A nanobody against a DUF4439 domain

The starting design is a 114-residue nanobody (VHH) modelled against a DUF4439 domain-containing protein from Nocardioidaceae, where it sits across helices and neighboring loops. All structures and outcomes here are computational predictions, judged at the binding interface, and none is measured.

Target sequence: MVDPSPTRRTLSRRTLVTGGLAVGAAATVLPGCSVDTPLRRDDSPRPRPLAPDVAVATTALAELRAARRAVAATTRRFPALRAALDPVGSMHRAHEASLVDAVPRGADPSTPVTPYAVPRRRPAALRALQQREQELHERLATLAARAQSGEFARLLASMGAGVQQRLATWPVS

Starting nanobody: QVQLVESGGGLVQAEGSLRLSCLVSGDLFSLLSMGWYRQAPGKQREFVARIYIIGYLEYADSVRGRFTISKDNSKKTLYLQMGSLQPEDTAVYYCRLGRYRGYWGQGTQVTVSS

Backbone model:
Amino acid sequence: MVDPSPTRRTLSRRTLVTGGLAVGAAATVLPGCSVDTPLRRDDSPRPRPLAPDVAVATTALAELRAARRAVAATTRRFPALRAALDPVGSMHRAHEASLVDAVPRGADPSTPVTPYAVPRRRPAALRALQQREQELHERLATLAARAQSGEFARLLASMGAGVQQRLATWPVS
Amino acid sequence: QVQLVESGGGLVQAEGSLRLSCLVSGDLFSLLSMGWYRQAPGKQREFVARIYIIGYLEYADSVRGRFTISKDNSKKTLYLQMGSLQPEDTAVYYCRLGRYRGYWGQGTQVTVSS
Repeated sequence: MVDPSPTRRTLSRRTLVTGGLAVGAAATVLPGCSVDTPLRRDDSPRPRPLAPDVAVATTALAELRAARRAVAATTRRFPALRAALDPVGSMHRAHEASLVDAVPRGADPSTPVTPYAVPRRRPAALRALQQREQELHERLATLAARAQSGEFARLLASMGAGVQQRLATWPVS
Repeated sequence: QVQLVESGGGLVQAEGSLRLSCLVSGDLFSLLSMGWYRQAPGKQREFVARIYIIGYLEYADSVRGRFTISKDNSKKTLYLQMGSLQPEDTAVYYCRLGRYRGYWGQGTQVTVSS
């Protein structure tokens, strides 16, 4: 019978995982040379490279998780602020959910979390959160400008607008 | 409130093609990933394909190369183009909005005859 597979040089794989390769159909369905990944890998065809937007999404997700945690910690330290901060916390949870949805499973940054240190006095705690929200708004605007997908850029800009709206009505101790 | 309505299922011969549609009512269409799942008789519901809001496409190994997911934002519609259909693709196909917490459609039957 045959040939000791000539070795690797792609032996008789005309029939080779043919099926897989013959999925040249894949190439037929998605024009664009997406990739020469190994057959056993995840080689889904992609209409366009989105590596930058995965990075943008994972960065935004980490920022929103930090913001949600800071609001939650401040509310635990000062329960009297719950009514004022709940809308901010709810916004961050909703934004986090959208970004968790947007990040491919293997890209979710599950890094250890450093606890947020809540200032000891309530007015200082509110000012510290306000400053963090201002910085978050600026970072979301920057991330929106970097996103390659227009739909994703609009999502990030909408999140930034929501943060800005809350800053405009920020609670006064 | 969000509703997902699938359509386009039916009976088709092996090696044939079929296109499923999922119309989404409500404002969440542009905010979450969308996908297709299927459930054959006696089996658990399984993932078929997903399109992420960042544009990334994901397919189950069993359909890669034969199925294509796409969407039309102006029509708020998700599509699944199914080609080279085989009897083992027979199932109820469900549209899903969102990956972890999300919404399901009612399903549409696809039957592939040999």

Numbering runs sequentially along each chain, rather than by an antibody scheme. In CDR1, the binder's L32 rests against target D101, and S33 hydrogen-bonds to it. In CDR2, Y52, I53, I54 and Y56 cover a largely nonpolar patch that includes the target's V54, A102, V103, P104, F152 and L155. In CDR3, R99 hydrogen-bonds to the target backbone at V100, D101 and V103, while Y100 leans on V100. Framework residues K71 and N73 engage target E151, and the binder's L57, E58 and R64 reach target P47, R105 and D42, respectively.

Each round makes one or more swaps in the incumbent, the best design so far, and is compared with it.

1. The binder's S33 hydrogen-bonds to target D101 through both backbone and side chain. What does S33Y do? Prediction: binding is weaker, and the variant has no reliable pose. Tyrosine keeps a hydroxyl but carries it at the end of a large ring, probably too far out to reproduce serine's short-range bond. The starting design remains the incumbent.

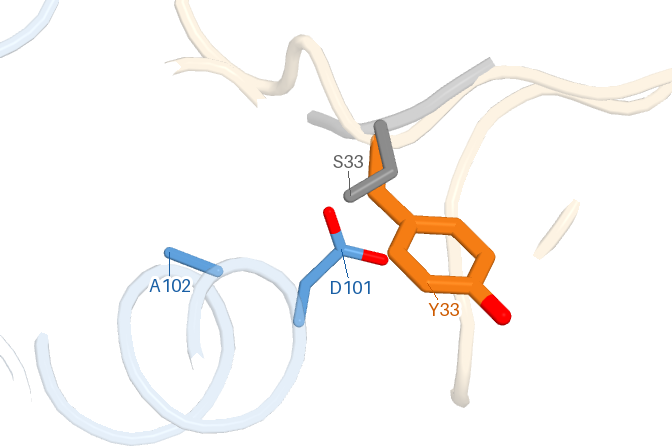
S33Y laid onto the earlier pose near target D101 and A102, with the old side chain gray, the new one orange and target residues blue. In every panel, a dashed line is a polar contact in that particular model; the text goes by what most predictions agree on, which may be fewer bonds.

2. In CDR2, I54 lies against the target's V54, P104 and F152. How does the complex respond to I54K? Prediction: affinity falls sharply, and no dependable pose emerges. A long, charged side chain among these nonpolar neighbors would likely lose its water without adequate compensation. Isoleucine stays.

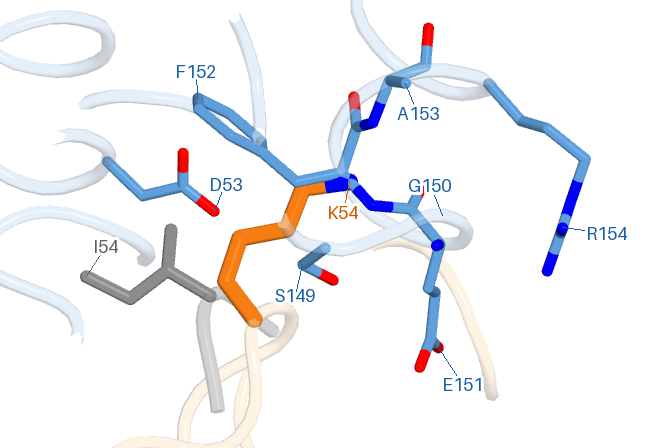
I54K laid onto the earlier pose, with target D53 and the stretch from S149 to R154.

3. The binder's L32 rests on target D101. What follows from L32K? Prediction: binding is stronger. The pose shifts, and K32 only grazes D101. A positive charge may suit the surroundings of an aspartate better than leucine does, but no salt bridge appears, so the contacts leave the gain unexplained. L32K enters the incumbent.

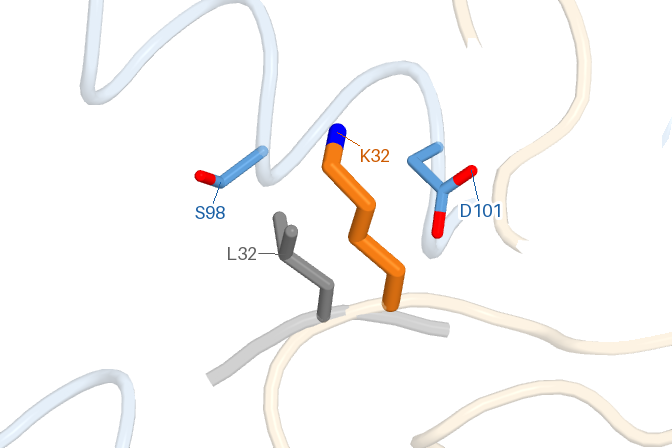
L32K with target S98 and D101.

4. The binder's Y52 covers target A102, V103 and P104, while G55 just brushes R48 and L50. What happens with Y52N and G55Y together? Prediction: the pair greatly destabilizes the complex, leaving its pose uncertain. Asparagine gives up the ring's broad surface, and tyrosine adds bulk where the loop may need glycine's flexibility. Either could be responsible, and neither is kept.

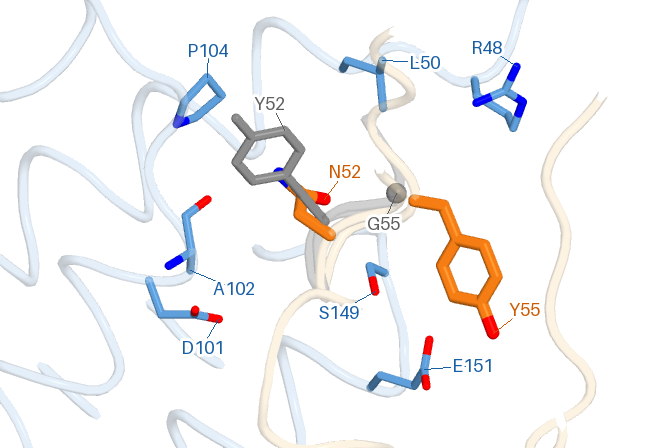
Y52N and G55Y laid onto the earlier pose, among target residues including R48, L50, A102 and P104.

5. The binder's K32 makes only glancing contact with target D101. Where does K32N lead? Prediction: affinity is essentially unchanged. N32 grazes D101 too, and in the shifted pose the binder's I53 picks up target F152. Since a neutral side chain does about as well, the earlier gain may owe more to replacing leucine with something polar than to charge. The incumbent keeps K32.

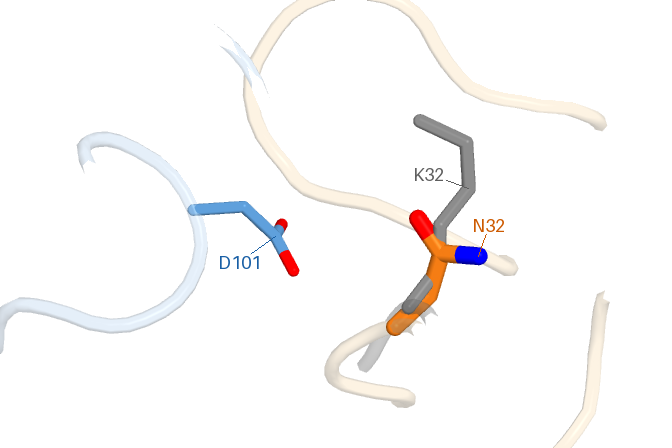
K32N beside target D101.

6. The binder's I54 touches target V54, P104 and F152, and R99 lies along D101, hydrogen-bonding to it and to the backbone of V100 and V103. What is the effect of I54T with R99K? Prediction: the variant binds better. T54 sits against target D53 and F152, while K99 preserves arginine's contacts. As the pose adjusts, the binder's I53 gains target F152 and Y56 gains target V54. Threonine, branched like isoleucine but smaller, may let the loop settle more closely, though the two swaps cannot be credited separately. Both are carried forward.

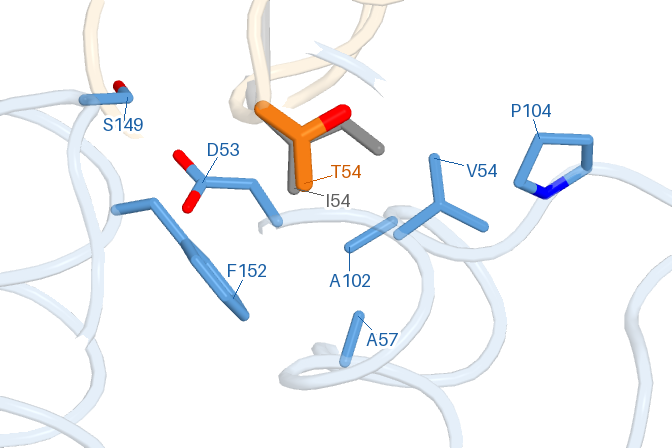
I54T among target residues including D53, V54, P104 and F152.

7. The binder's S30 skims target E151, while I53 nestles among A102, E151, F152 and L155 and makes a backbone hydrogen bond to S149. How do S30P and I53Y fare? Prediction: binding is much weaker, with no trustworthy pose. Tyrosine may overfill the space that isoleucine occupies, and proline may distort CDR1. The round does not separate these possibilities, and the incumbent stands.

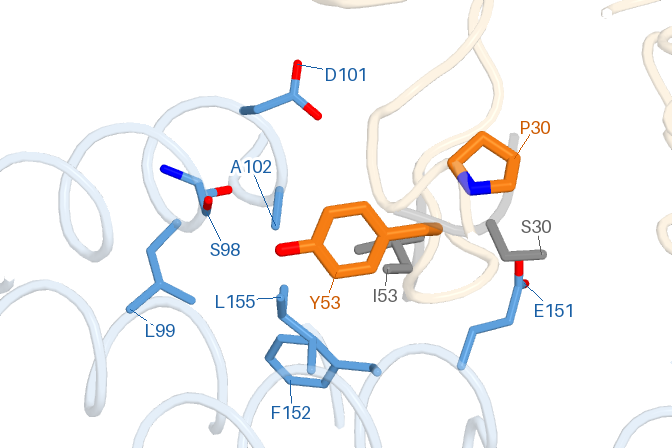
I53Y and S30P laid onto the earlier pose, with target residues including A102, E151, F152 and L155.

8. With the binder's I53 still seated among target A102, E151, F152 and L155, what does I53W do alone? Prediction: the swap is highly unfavorable, and the binder cannot be placed with confidence. Tryptophan is hydrophobic, so shape and size are the likelier problems. Both variants with an aromatic ring here lose heavily, which suggests a snug site. I53 is retained.

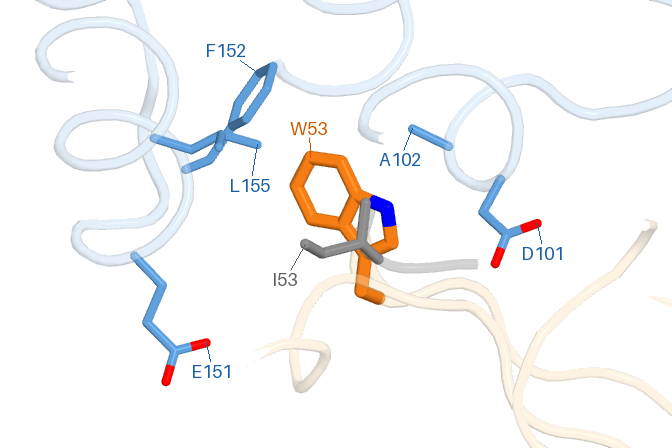
I53W with target D101, A102, E151, F152 and L155.

9. The binder's Y56 lies over target V54 and P104, and G98 has only a passing contact with D101. What comes of Y56D plus G98I? Prediction: affinity drops steeply, and the pose is unresolved. Aspartate would bring a charge to a nonpolar surface, while isoleucine could crowd CDR3 or restrict its backbone. The cost may come from either or both, and both are discarded.

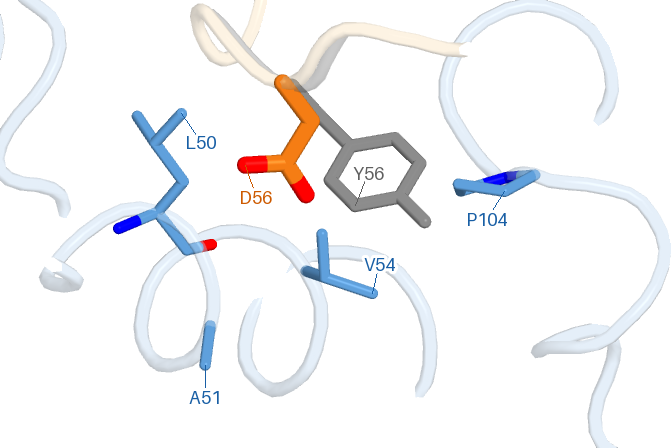
Y56D laid onto the earlier pose near target L50, A51, V54 and P104.

10. The binder's S30 and G98 lightly touch target E151 and D101, respectively. What if they change together, as S30D and G98P? Prediction: the variant binds far worse. It adopts a different pose, in which D30 forms a salt bridge with target R154 and P98 has no lasting contact. One attractive charge pair does not ensure a better interface. Both variants that replace G98 do badly, hinting that CDR3 needs glycine there, although each carries a second swap. The incumbent is unchanged.

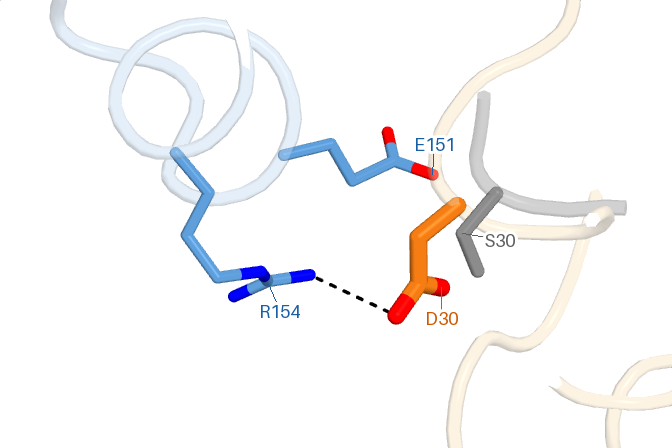
S30D with target E151 and R154.

11. In CDR1, F29 has no consistent contact with the target. Does F29Y matter? Prediction: binding is about the same. The pose shifts and Y29 just reaches target E151. The added hydroxyl seems to lie too far toward the edge of the interface to contribute, and F29 stays.

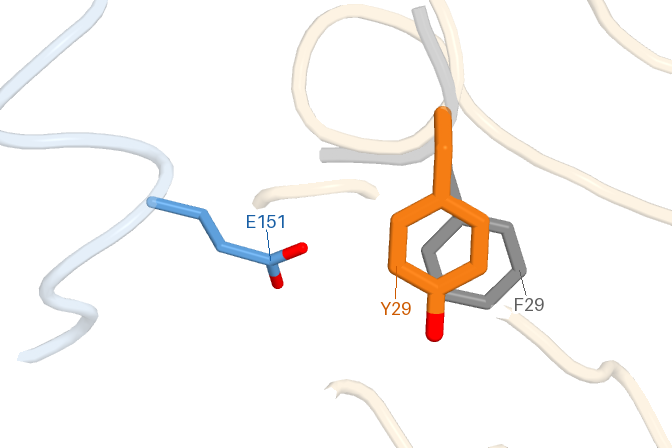
F29Y near target E151, with the old binder laid onto the new pose.

12. The binder's Y52 covers target A102, V103 and P104, and Y100 leans on target V100. What do Y52F and Y100L bring? Prediction: affinity holds roughly level. In a shifted pose, F52 keeps the same partners, while L100 scarcely meets V100. The ring at 52 appears to do the packing without its hydroxyl, and the ring at 100 seems dispensable, unless opposing effects cancel. Neither swap is adopted.

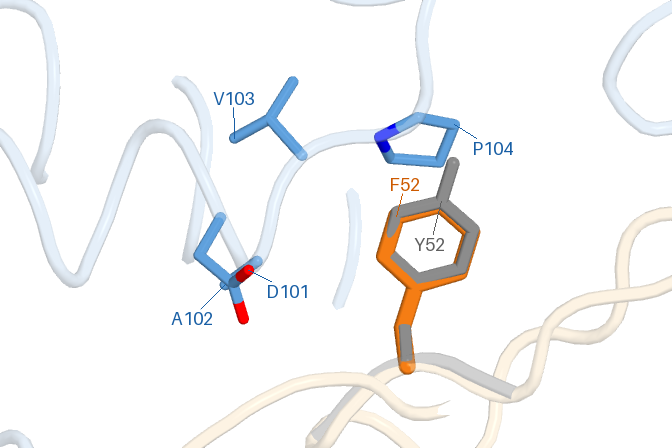
Y52F with target D101 to P104, with the old binder laid onto the new pose.

13. The binder's S30 still skims target E151, and Y100 still rests on target V100. What is the result of S30G with Y100D? Prediction: the pair stabilizes the complex. The pose moves, and D100 forms a salt bridge with target R105, while G30 remains at the fringe of E151. Trading a nonpolar contact for complementary charges is a plausible explanation, but glycine's flexibility could also help. Both swaps join the incumbent.

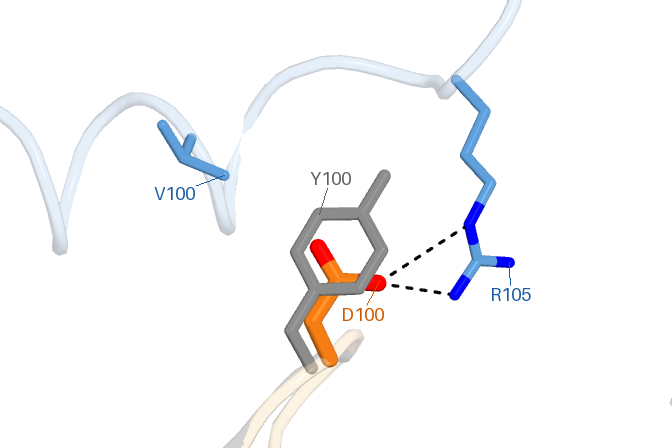
Y100D near target V100 and R105, with the old binder laid onto the new pose.

14. The binder's Y52 lies on target A102 to P104, and K99 runs along D101, hydrogen-bonding to it and to the backbone of V100 and V103. How does Y52F combine with K99S? Prediction: affinity falls. F52 keeps its contacts, and the pose shifts so that T54 touches target A102 and bonds to its backbone. S99 hydrogen-bonds to D101 but no longer to V100 or V103, and the bridge from binder D100 to target R105 disappears. Since Y52F seemed tolerated in round 12, serine's short reach is the likelier cause. The incumbent keeps Y52 and K99.

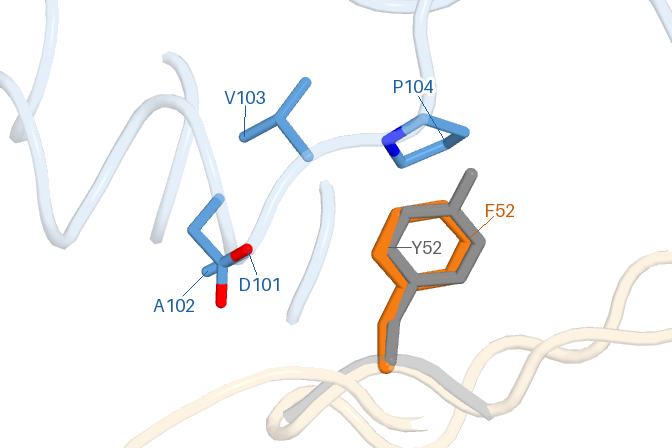
Y52F beside target D101, A102, V103 and P104, with the old binder laid onto the new pose.

15. In CDR1, G30 and K32 brush target E151 and D101, respectively. What happens with G30I and K32S? Prediction: the combination is unfavorable. The pose shifts, yet I30 and S32 make the same faint contacts, which offer no explanation. Isoleucine might constrain the loop or be poorly suited to its charged surroundings, but serine's share is unknown. G30 and K32 remain.

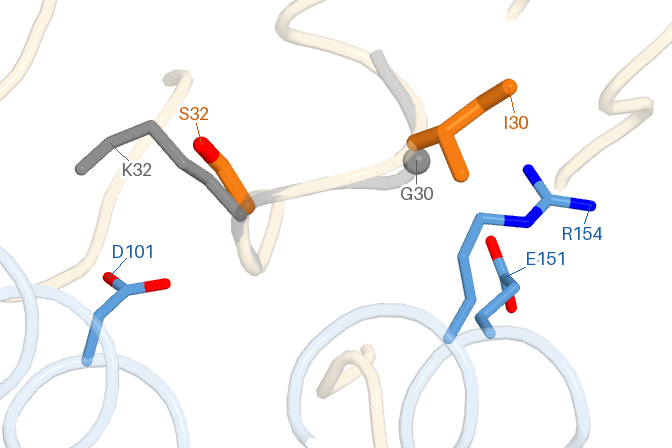
G30I and K32S near target D101, E151 and R154, with the old binder laid onto the new pose.

16. The binder's L31 makes no sustained contact with the target. What does L31S change? Prediction: binding is neither appreciably stronger nor weaker. Despite a shift in pose, S31 also stays clear of the target, which probably explains the indifference. The incumbent retains leucine.

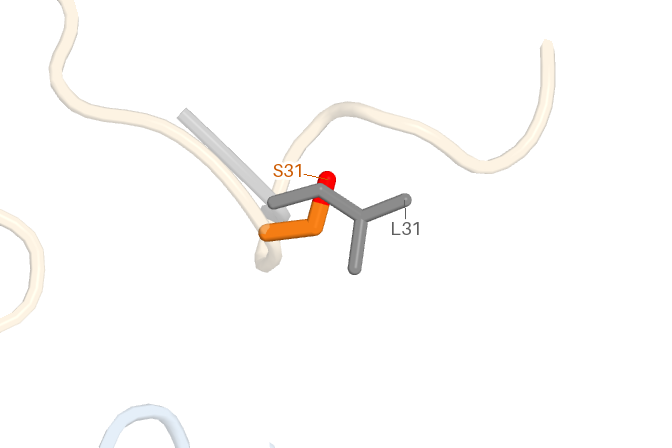
L31S, with no target residue close enough to be drawn.

17. The binder's Y52 covers target A102, V103 and P104, and Y56 covers target V54 and P104. How does Y52F fare alongside Y56P? Prediction: affinity rises. Both new residues keep their predecessors' partners. In the adjusted pose, the binder's T54 gains packing against target V54 and A102, plus a hydrogen bond to the A102 backbone. Proline offers a compact nonpolar surface and may stiffen CDR2 in a useful shape. It is never tried alone, however, and T54 also reaches A102 in round 14, so F52 may contribute. Both swaps are kept.

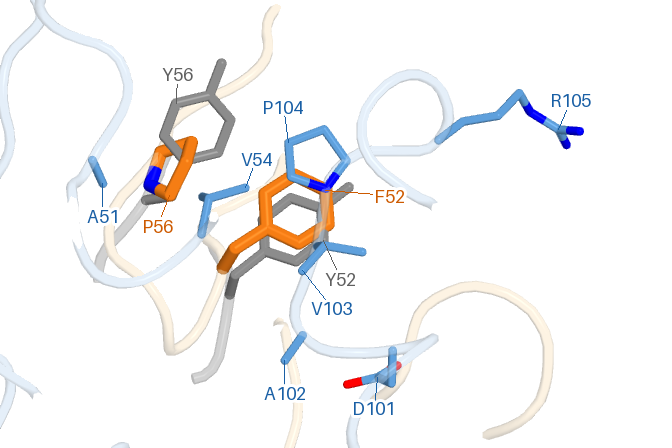
Y52F and Y56P among target residues including V54, A102, V103 and P104.

The best design overall carries S30G, L32K, Y52F, I54T, Y56P, R99K and Y100D. It is predicted to bind far better than the starting nanobody, and its interface is modelled with confidence.

Final nanobody: QVQLVESGGGLVQAEGSLRLSCLVSGDLFGLKSMGWYRQAPGKQREFVARIFITGPLEYADSVRGRFTISKDNSKKTLYLQMGSLQPEDTAVYYCRLGKDRGYWGQGTQVTVSS

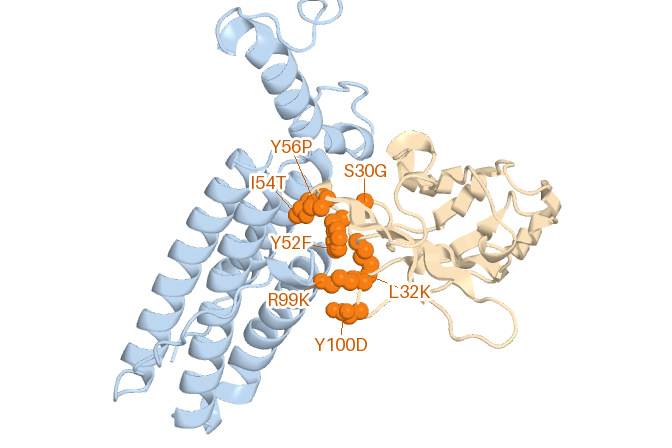
The whole final complex, with the target pale blue, the binder pale orange and the side chains that differ from the start as orange spheres.

What does this target want from a binder? The predictions favor a compact, uncharged CDR2 over its nonpolar patch. That means an aromatic ring at binder position 52 against target A102 to P104, and isoleucine at 53 against A102, F152 and L155. Small threonine at 54 both packs and bonds to the target backbone, while proline at 56 covers target V54 and P104.

Around that patch, the predictions favor well-placed polar groups. Serine at binder position 33 holds target D101, and a long, basic side chain at 99 reaches the backbone of V100 and V103. Framework K71 and N73 engage target E151, though neither is varied. A polar residue suits binder position 32, while the swaps at 29 and 31 make little difference. Glycine at 30 and aspartate at 100 help as a pair, but the salt bridge to target R105 is not among the final design's contacts and should not be counted on.

The predictions argue against bulky rings at binder positions 33 and 53 and against lysine at 54. With less certainty, because these swaps come in pairs, they also discourage losing the ring at 52, placing aspartate at 56, shortening the side chain at 99, or replacing the glycines at 55 and 98.